# Mutating a nanobody against an acyl carrier protein

The target is an acyl carrier protein from Hyphomicrobiales: MISEAEVYSAMREIFSDVFMRDDIEISPSLSAKDVKEWDSFKNVEVILATETYFTVKLTSAEIDNLRTLSDLVRIAAQRGRLPAHPA

The starting nanobody, numbered sequentially along its chain, is: QVQLVESGGSLVQPGGSLRLSCAASGRTSSTAQMGWFRQAPGKEREFVAAISRLGSNTNYADSAKGRFTLSRDNTKNTVYLQMNSLKPDDTAVYYCAAGVRYGLSTSTEEYDYWGQGTQVTVSS

Folding the sequences together gives this model.
């Protein structure tokens, strides 16, 4: 179990890498409506990047119930691990 | 302040395979993309492939698609270029590059750091 603060810190890097831009504001309420490019394909990419970064696998039910970034952060904090050498 | 060191360049027969490595050190968190370029004698340095820092996105030149695979080991700050089905036209010095701006650029101008190069020779 890792702190949600640690997960939010990593989400900046994950979103920057997935969307190839560094200006996305990371907050608990962040959702697809806040990022123009965040379509269904990019949503899959965010989930996969999160799973890879934290070494965690989301269930189909968890994926279906994601509404804001806080939902994804909570799962990663509860079941994920921080990488030894973040890129 | 990023240092890049390529390795793995060799002489190989047509149809063969090679794996190039690029180890990054220094302030690697400041880079947004890493890529490979190559330069044959008498030609301009040309784009081969690029990958984002965490590996979520890749871009390949048409000449590389289907034959070359770019990957990244996040635990080692190392990027790999697996080259299969090599042809004499692939003979070149291969350069690793890193840039601070996002984009997976095909332009050398967008890359701030460069390695020394590793020679790949495809000849029977």
């Amino acid at each position: 179990m890792i702190s949600e603060a640690e997960v939010y810190s990593a989400m900046r890097e994950i979103f920057s890498d997935v969307f190839m831009r560094d200006d996305i504001e990371i907050s608990p309420s962040l959702s697809a409506k806040d990022v123009k490019e965040w379509d269904s394909f990019k949503n899959v990419e965010v989930i996969l990047a999160t799973e890879t970064y934290f070494t965690v696998k989301l269930t189909s039910a968890e994926i279906d119930n994601l509404r804001t970034l806080s939902d994804l952060v909570r799962i990663a904090a509860q079941r994920g691990r921080l990488p030894a050498h973040p890129a | 302040q990023v240092q890049l060191v390529e390795s793995g360049g060799s002489l190989v027969q047509p149809g063969g395979s090679l794996r190039l490595s690029c180890a990054a050190s220094g302030r690697t968190s400041s880079t947004a993309q890493m890529g490979w370029f190559r330069q044959a004698p008498g030609k301009e340095r040309e784009f081969v492939a690029a990958i984002s820092r965490l590996g979520s996105n890749t871009n390949y030149a048409d000449s590389a698609k289907g034959r070359f695979t770019l990957s990244r080991d996040n635990t080692k700050n190392t990027v790999y270029l697996q080259m299969n089905s090599l042809k004499p036209d692939d003979t070149a010095v291969y350069y690793c590059a890193a840039g601070v701006r996002y984009g997976l650029s095909t332009s050398t101008e967008e890359y701030d750091y460069w390695g020394q190069g590793t020679q790949v020779t495809v000849s029977s």

All structures and binding effects here were predicted by computer, so they are informed guesses rather than measurements.

## CDR2 around target D17

The first round made the binder mutation S52R in CDR2, and the modelled interface deteriorated sharply. The serine had hydrogen-bonded to target D17 and rested against target M20; with arginine, the complex could not be modelled reliably. Arginine can pair with aspartate, but it was probably too long for a place suited to a small hydroxyl.

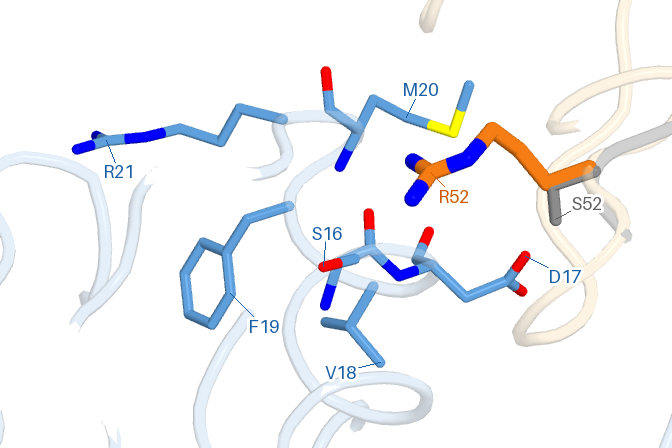
Binder S52R, overlaid on the earlier pose near target D17 and M20, with the old side chain gray, the new one orange and target residues blue. The close-ups each come from a single predicted structure, whose polar contacts are dashed; only those that persist from model to model count as bonds in the text.

The next round combined R53H with Y102W in CDR3, and the variant was predicted to bind far more weakly than the start. Binder R53 had formed a salt bridge with target E13, while Y102 had lain across target S16, M20, R21 and D22. No dependable pose remained. Histidine is shorter than arginine and mostly neutral, and tryptophan is bulkier than tyrosine, so either could have been responsible.

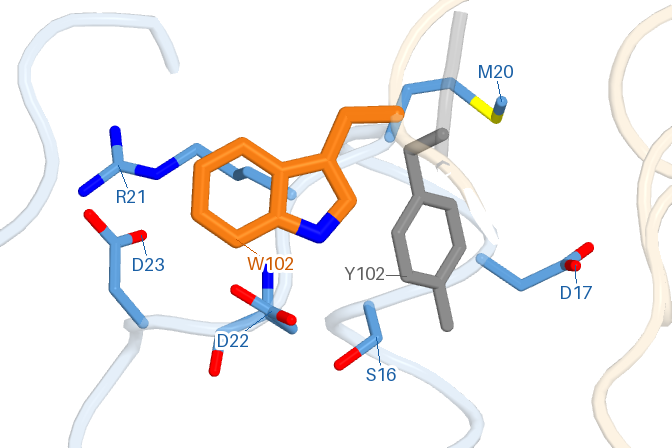
Binder Y102W, overlaid on the earlier pose near target S16, M20, R21 and D22.

## Along CDR3

With Y102M and G103K, the nanobody was predicted to bind worse. Methionine touched target D17 and M20 but gave up the tyrosine's contacts with S16, R21 and D22. The lysine only grazed target M20, as glycine had, and binder S52 lost touch with that residue. Reduced coverage of this target surface may explain the decline.

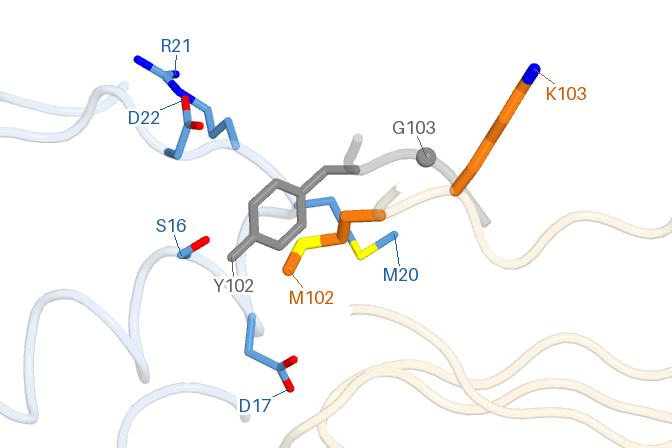
Binder Y102M and G103K beside target S16, D17, M20, R21 and D22.

S107R left predicted binding essentially unchanged. Neither side chain made a lasting contact with the target, so the added charge apparently had no partner. The starting design remained the running best.

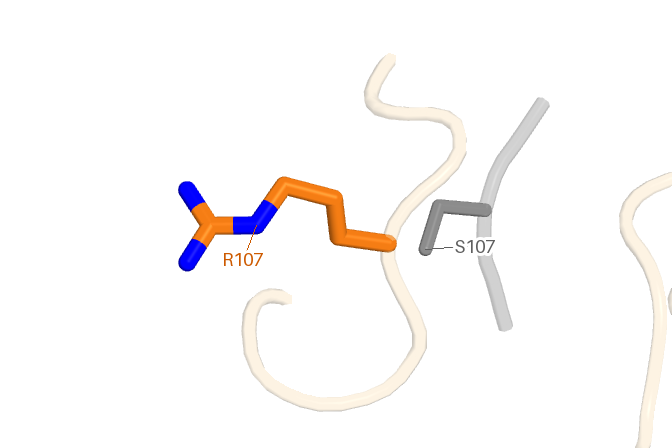
Binder S107R, with no target residue near enough to be drawn.

## The CDR2 turn and its neighbours

Pairing L54I with Y102N made the modelled interface deteriorate greatly. Binder L54 had nestled against target E13, I14, D17 and Y53. Isoleucine, which branches closer to the backbone, kept the other contacts but missed the target tyrosine. Asparagine at 102 hydrogen-bonded to target D17 but lost all the ring's packing, and binder S52 again left target M20. The new hydrogen bond seemingly could not repay those losses.

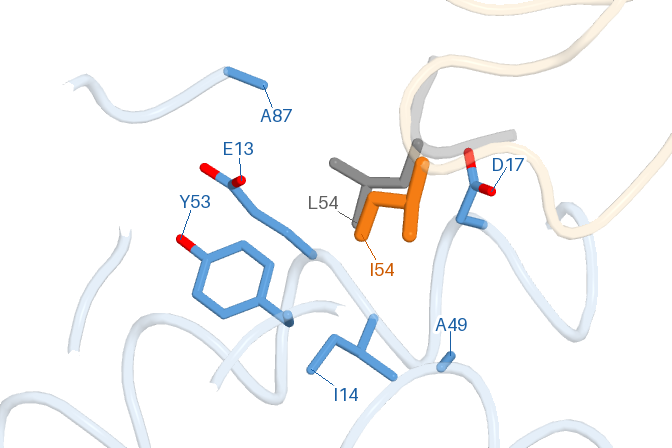
Binder L54I among target E13, I14, D17 and Y53.

L54I was then combined with Y102L, giving what was expected to be a much weaker binder. This time no trustworthy pose emerged. Both side chains stayed hydrophobic, which suggests that shape mattered too, although isoleucine was never tested alone.

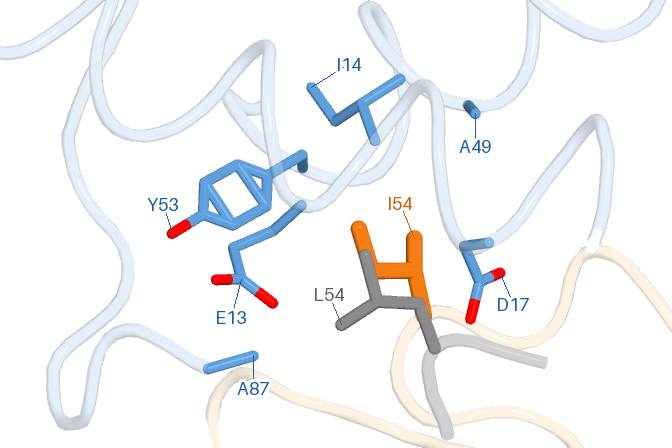
Binder L54I near target I14, D17, A49 and Y53.

The round with L54Y and G55Y also produced a variant predicted to bind far worse. The backbone at both binder positions had hydrogen-bonded to target D17, and the new complex had no convincing arrangement. Glycine allows tight turns that other residues resist, so adjacent aromatic rings may have distorted or crowded the loop.

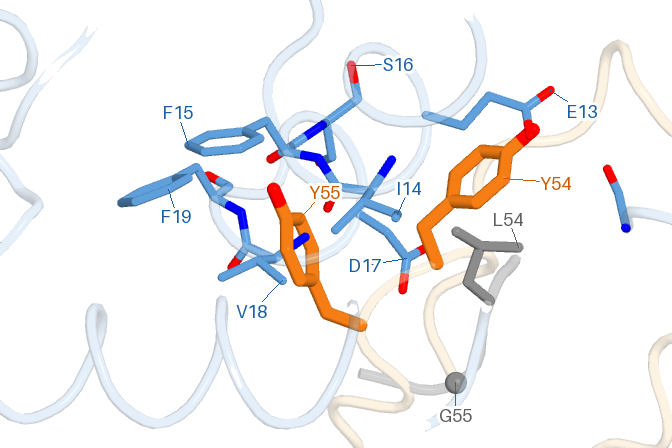
Binder L54Y and G55Y, overlaid on the earlier pose near target E13, I14, D17 and V18.

After R53L and L104G, the modelled interface deteriorated severely, leaving its geometry uncertain. Leucine at 53 could not replace the salt bridge to target E13, and glycine at 104 removed a CDR3 side chain that had leaned on target M20. The charged and hydrophobic losses could not be weighed separately.

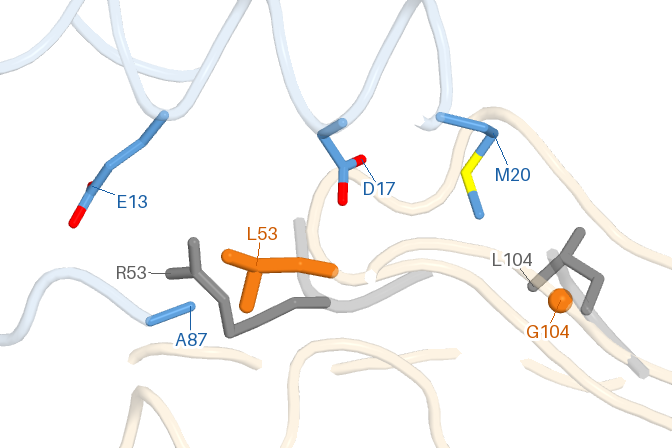
Binder R53L and L104G, overlaid on the earlier pose near target E13, D17 and M20.

S52K together with N57L was predicted to bind much more weakly, again without a reliable pose. Binder N57 had hydrogen-bonded to the backbone of target D17 and V18 and touched M20. A leucine side chain cannot make those bonds, and lysine at 52 may have been too long, like arginine before it.

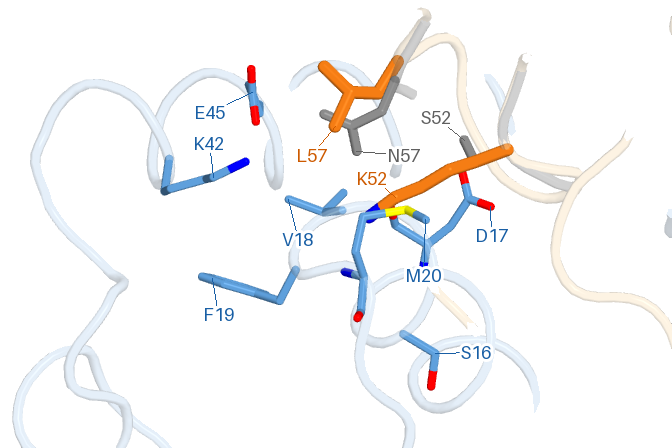
Binder S52K and N57L, overlaid on the earlier pose near target D17, V18 and M20.

The single mutation S56G was expected to yield a far weaker binder. This serine had hydrogen-bonded to target D17 through both backbone and side chain, and had packed against D17 and V18. With glycine, the nanobody could not be placed with confidence. Losing the hydroxyl and loosening the loop probably both hurt.

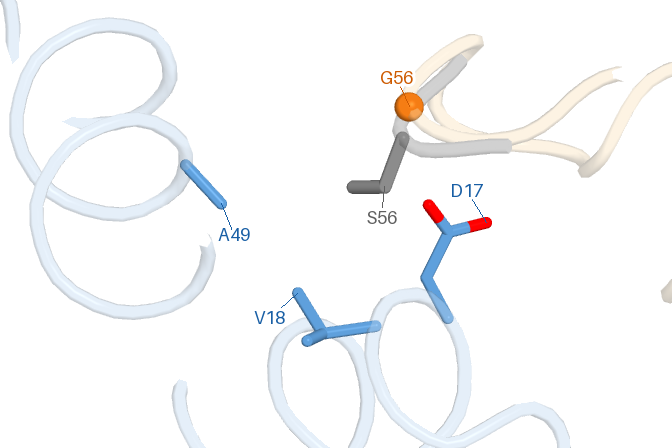
Binder S56G beside target D17, V18 and A49.

R53H returned alongside G55H, and the variant was predicted to bind far worse, with no settled pose. Position 53 lost its dependable positive charge near target E13, while position 55 gained a ring in the turn that gripped target D17. Either could have been disruptive, and the starting design was still the running best.

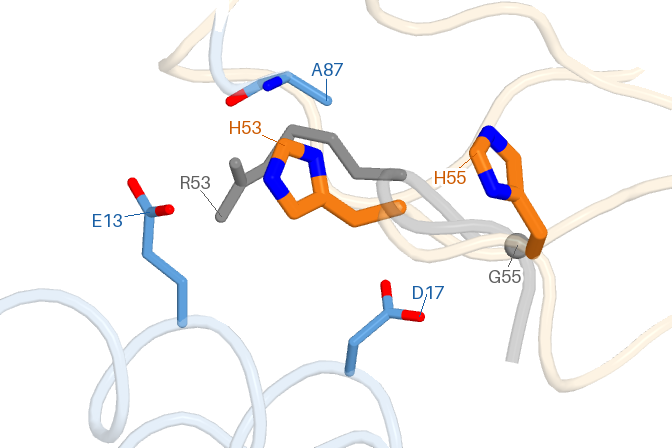
Binder R53H and G55H, overlaid on the earlier pose near target E13 and D17.

## Binder positions 52, 53, 102 and 103

With R53K and G103S, the modelled interface improved. Unlike histidine or leucine, lysine was reliably cationic, and it kept the salt bridge to target E13 and the backbone bond to D17. Serine at 103 merely brushed target M20, as glycine had. Binder S52 lost contact with target M20, and binder Y102 with target R21, so the contacts did not explain the gain. Both mutations were carried forward in the new running best.

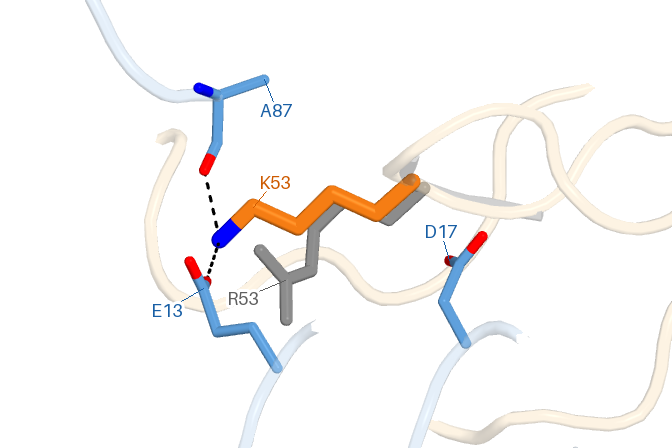
Binder R53K beside target E13 and D17.

On that background, Y102R was predicted to bind more tightly. Arginine preserved the tyrosine's packing against target S16 and M20 and added salt bridges to target E13, D17 and D22. Its long stem could lie along the surface while its charged tip reached the acids, a combination that tryptophan, methionine, asparagine and leucine could not offer. Made alone, the mutation could be credited with the gain, and it joined the running best.

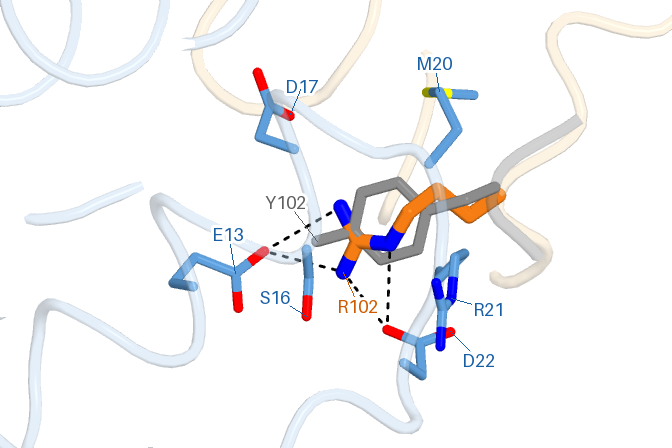
Binder Y102R among target E13, S16, D17, M20 and D22.

The following round introduced S52V and R102E, and the result was expected to be a much weaker binder than the running best. No credible pose was found. Glutamate put a negative charge where arginine had faced the target's acids, probably turning attraction into repulsion. Valine also lacked the hydroxyl that had bonded to target D17, as did every replacement tried at 52. Neither mutation was kept.

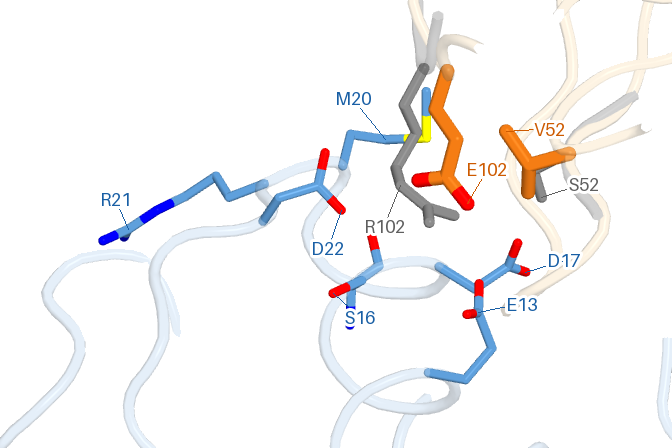
Binder S52V and R102E, overlaid on the earlier pose near target E13, D17, M20 and D22.

## CDR1 and the edge of CDR3

A32K and Q33A, both in CDR1, gave a design predicted to bind better. Neither original residue had touched the target consistently. The new lysine formed a salt bridge with target E13, while alanine at 33 stayed out of contact. Binder R102 also gained packing against target R21 and D22, and binder K53 now packed against target E13 instead of forming a salt bridge. The lysine was the likelier contributor, though it was not isolated, and the pair entered the running best.

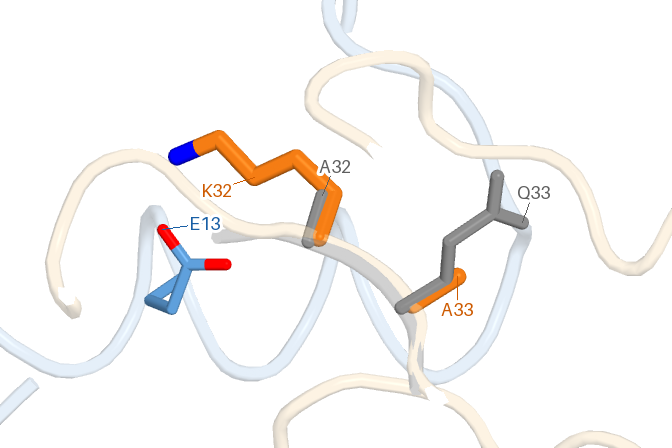
Binder A32K and Q33A near target E13.

S103P caused the modelled interface to deteriorate substantially. Proline packed against target M20, which serine had only skimmed, and binder K53 regained its salt bridge to target E13. However, binder K32 and R102 both lost theirs to E13, and R102 came away from target S16. Proline restricts the backbone and may have shifted the neighbouring arginine. The mutation was dropped.

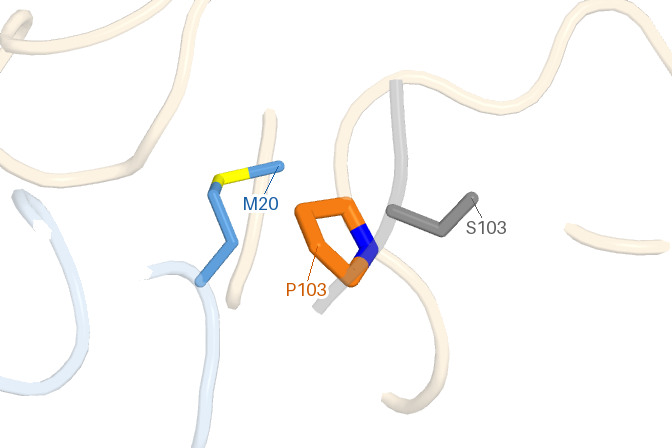
Binder S103P beside target M20.

## The resulting nanobody

The best design overall carried A32K, Q33A, R53K, Y102R and G103S. It had a confidently modelled interface and was predicted to bind far better than the start.

Its sequence is: QVQLVESGGSLVQPGGSLRLSCAASGRTSSTKAMGWFRQAPGKEREFVAAISKLGSNTNYADSAKGRFTLSRDNTKNTVYLQMNSLKPDDTAVYYCAAGVRRSLSTSTEEYDYWGQGTQVTVSS

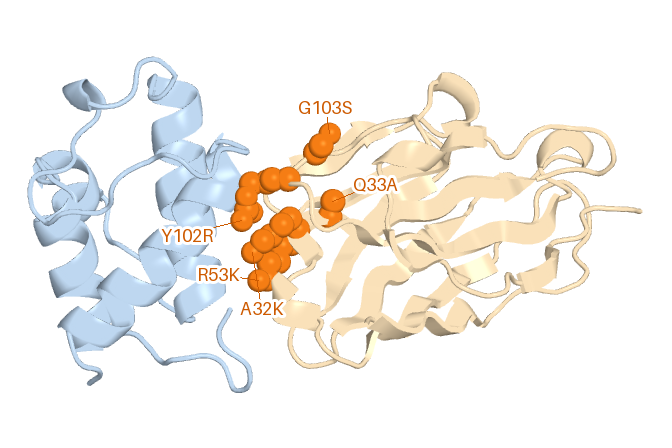
The whole final complex, with the target pale blue, the binder pale orange and the side chains that differ from the start as orange spheres.

## What this target wants from a binder

The predictions favor a compact CDR2 turn wrapped around target D17, a helical residue that accepts hydrogen bonds from both backbone and side chains. That means small hydroxyls at binder positions 52 and 56, glycine at 55 and asparagine at 57. Leucine appears to suit position 54, against target I14 and Y53, and position 104, against target M20. The evidence is most direct for 52 and 56, since the others were only mutated in pairs.

Around this core, the models favor long, positive side chains that reach the target's acids. Arginine at binder position 102 is the clearest case, pairing with target E13, D17 and D22 while packing on S16 and M20. Lysines at 32 and 53, beside target E13, fit the same pattern.

Charge seems to help only where it has room and a partner: arginine was predicted to be harmful at 52 and made no appreciable difference at 107. The predictions also argue against rings in the CDR2 turn, loss of its hydroxyls, an acid at 102 and proline at 103.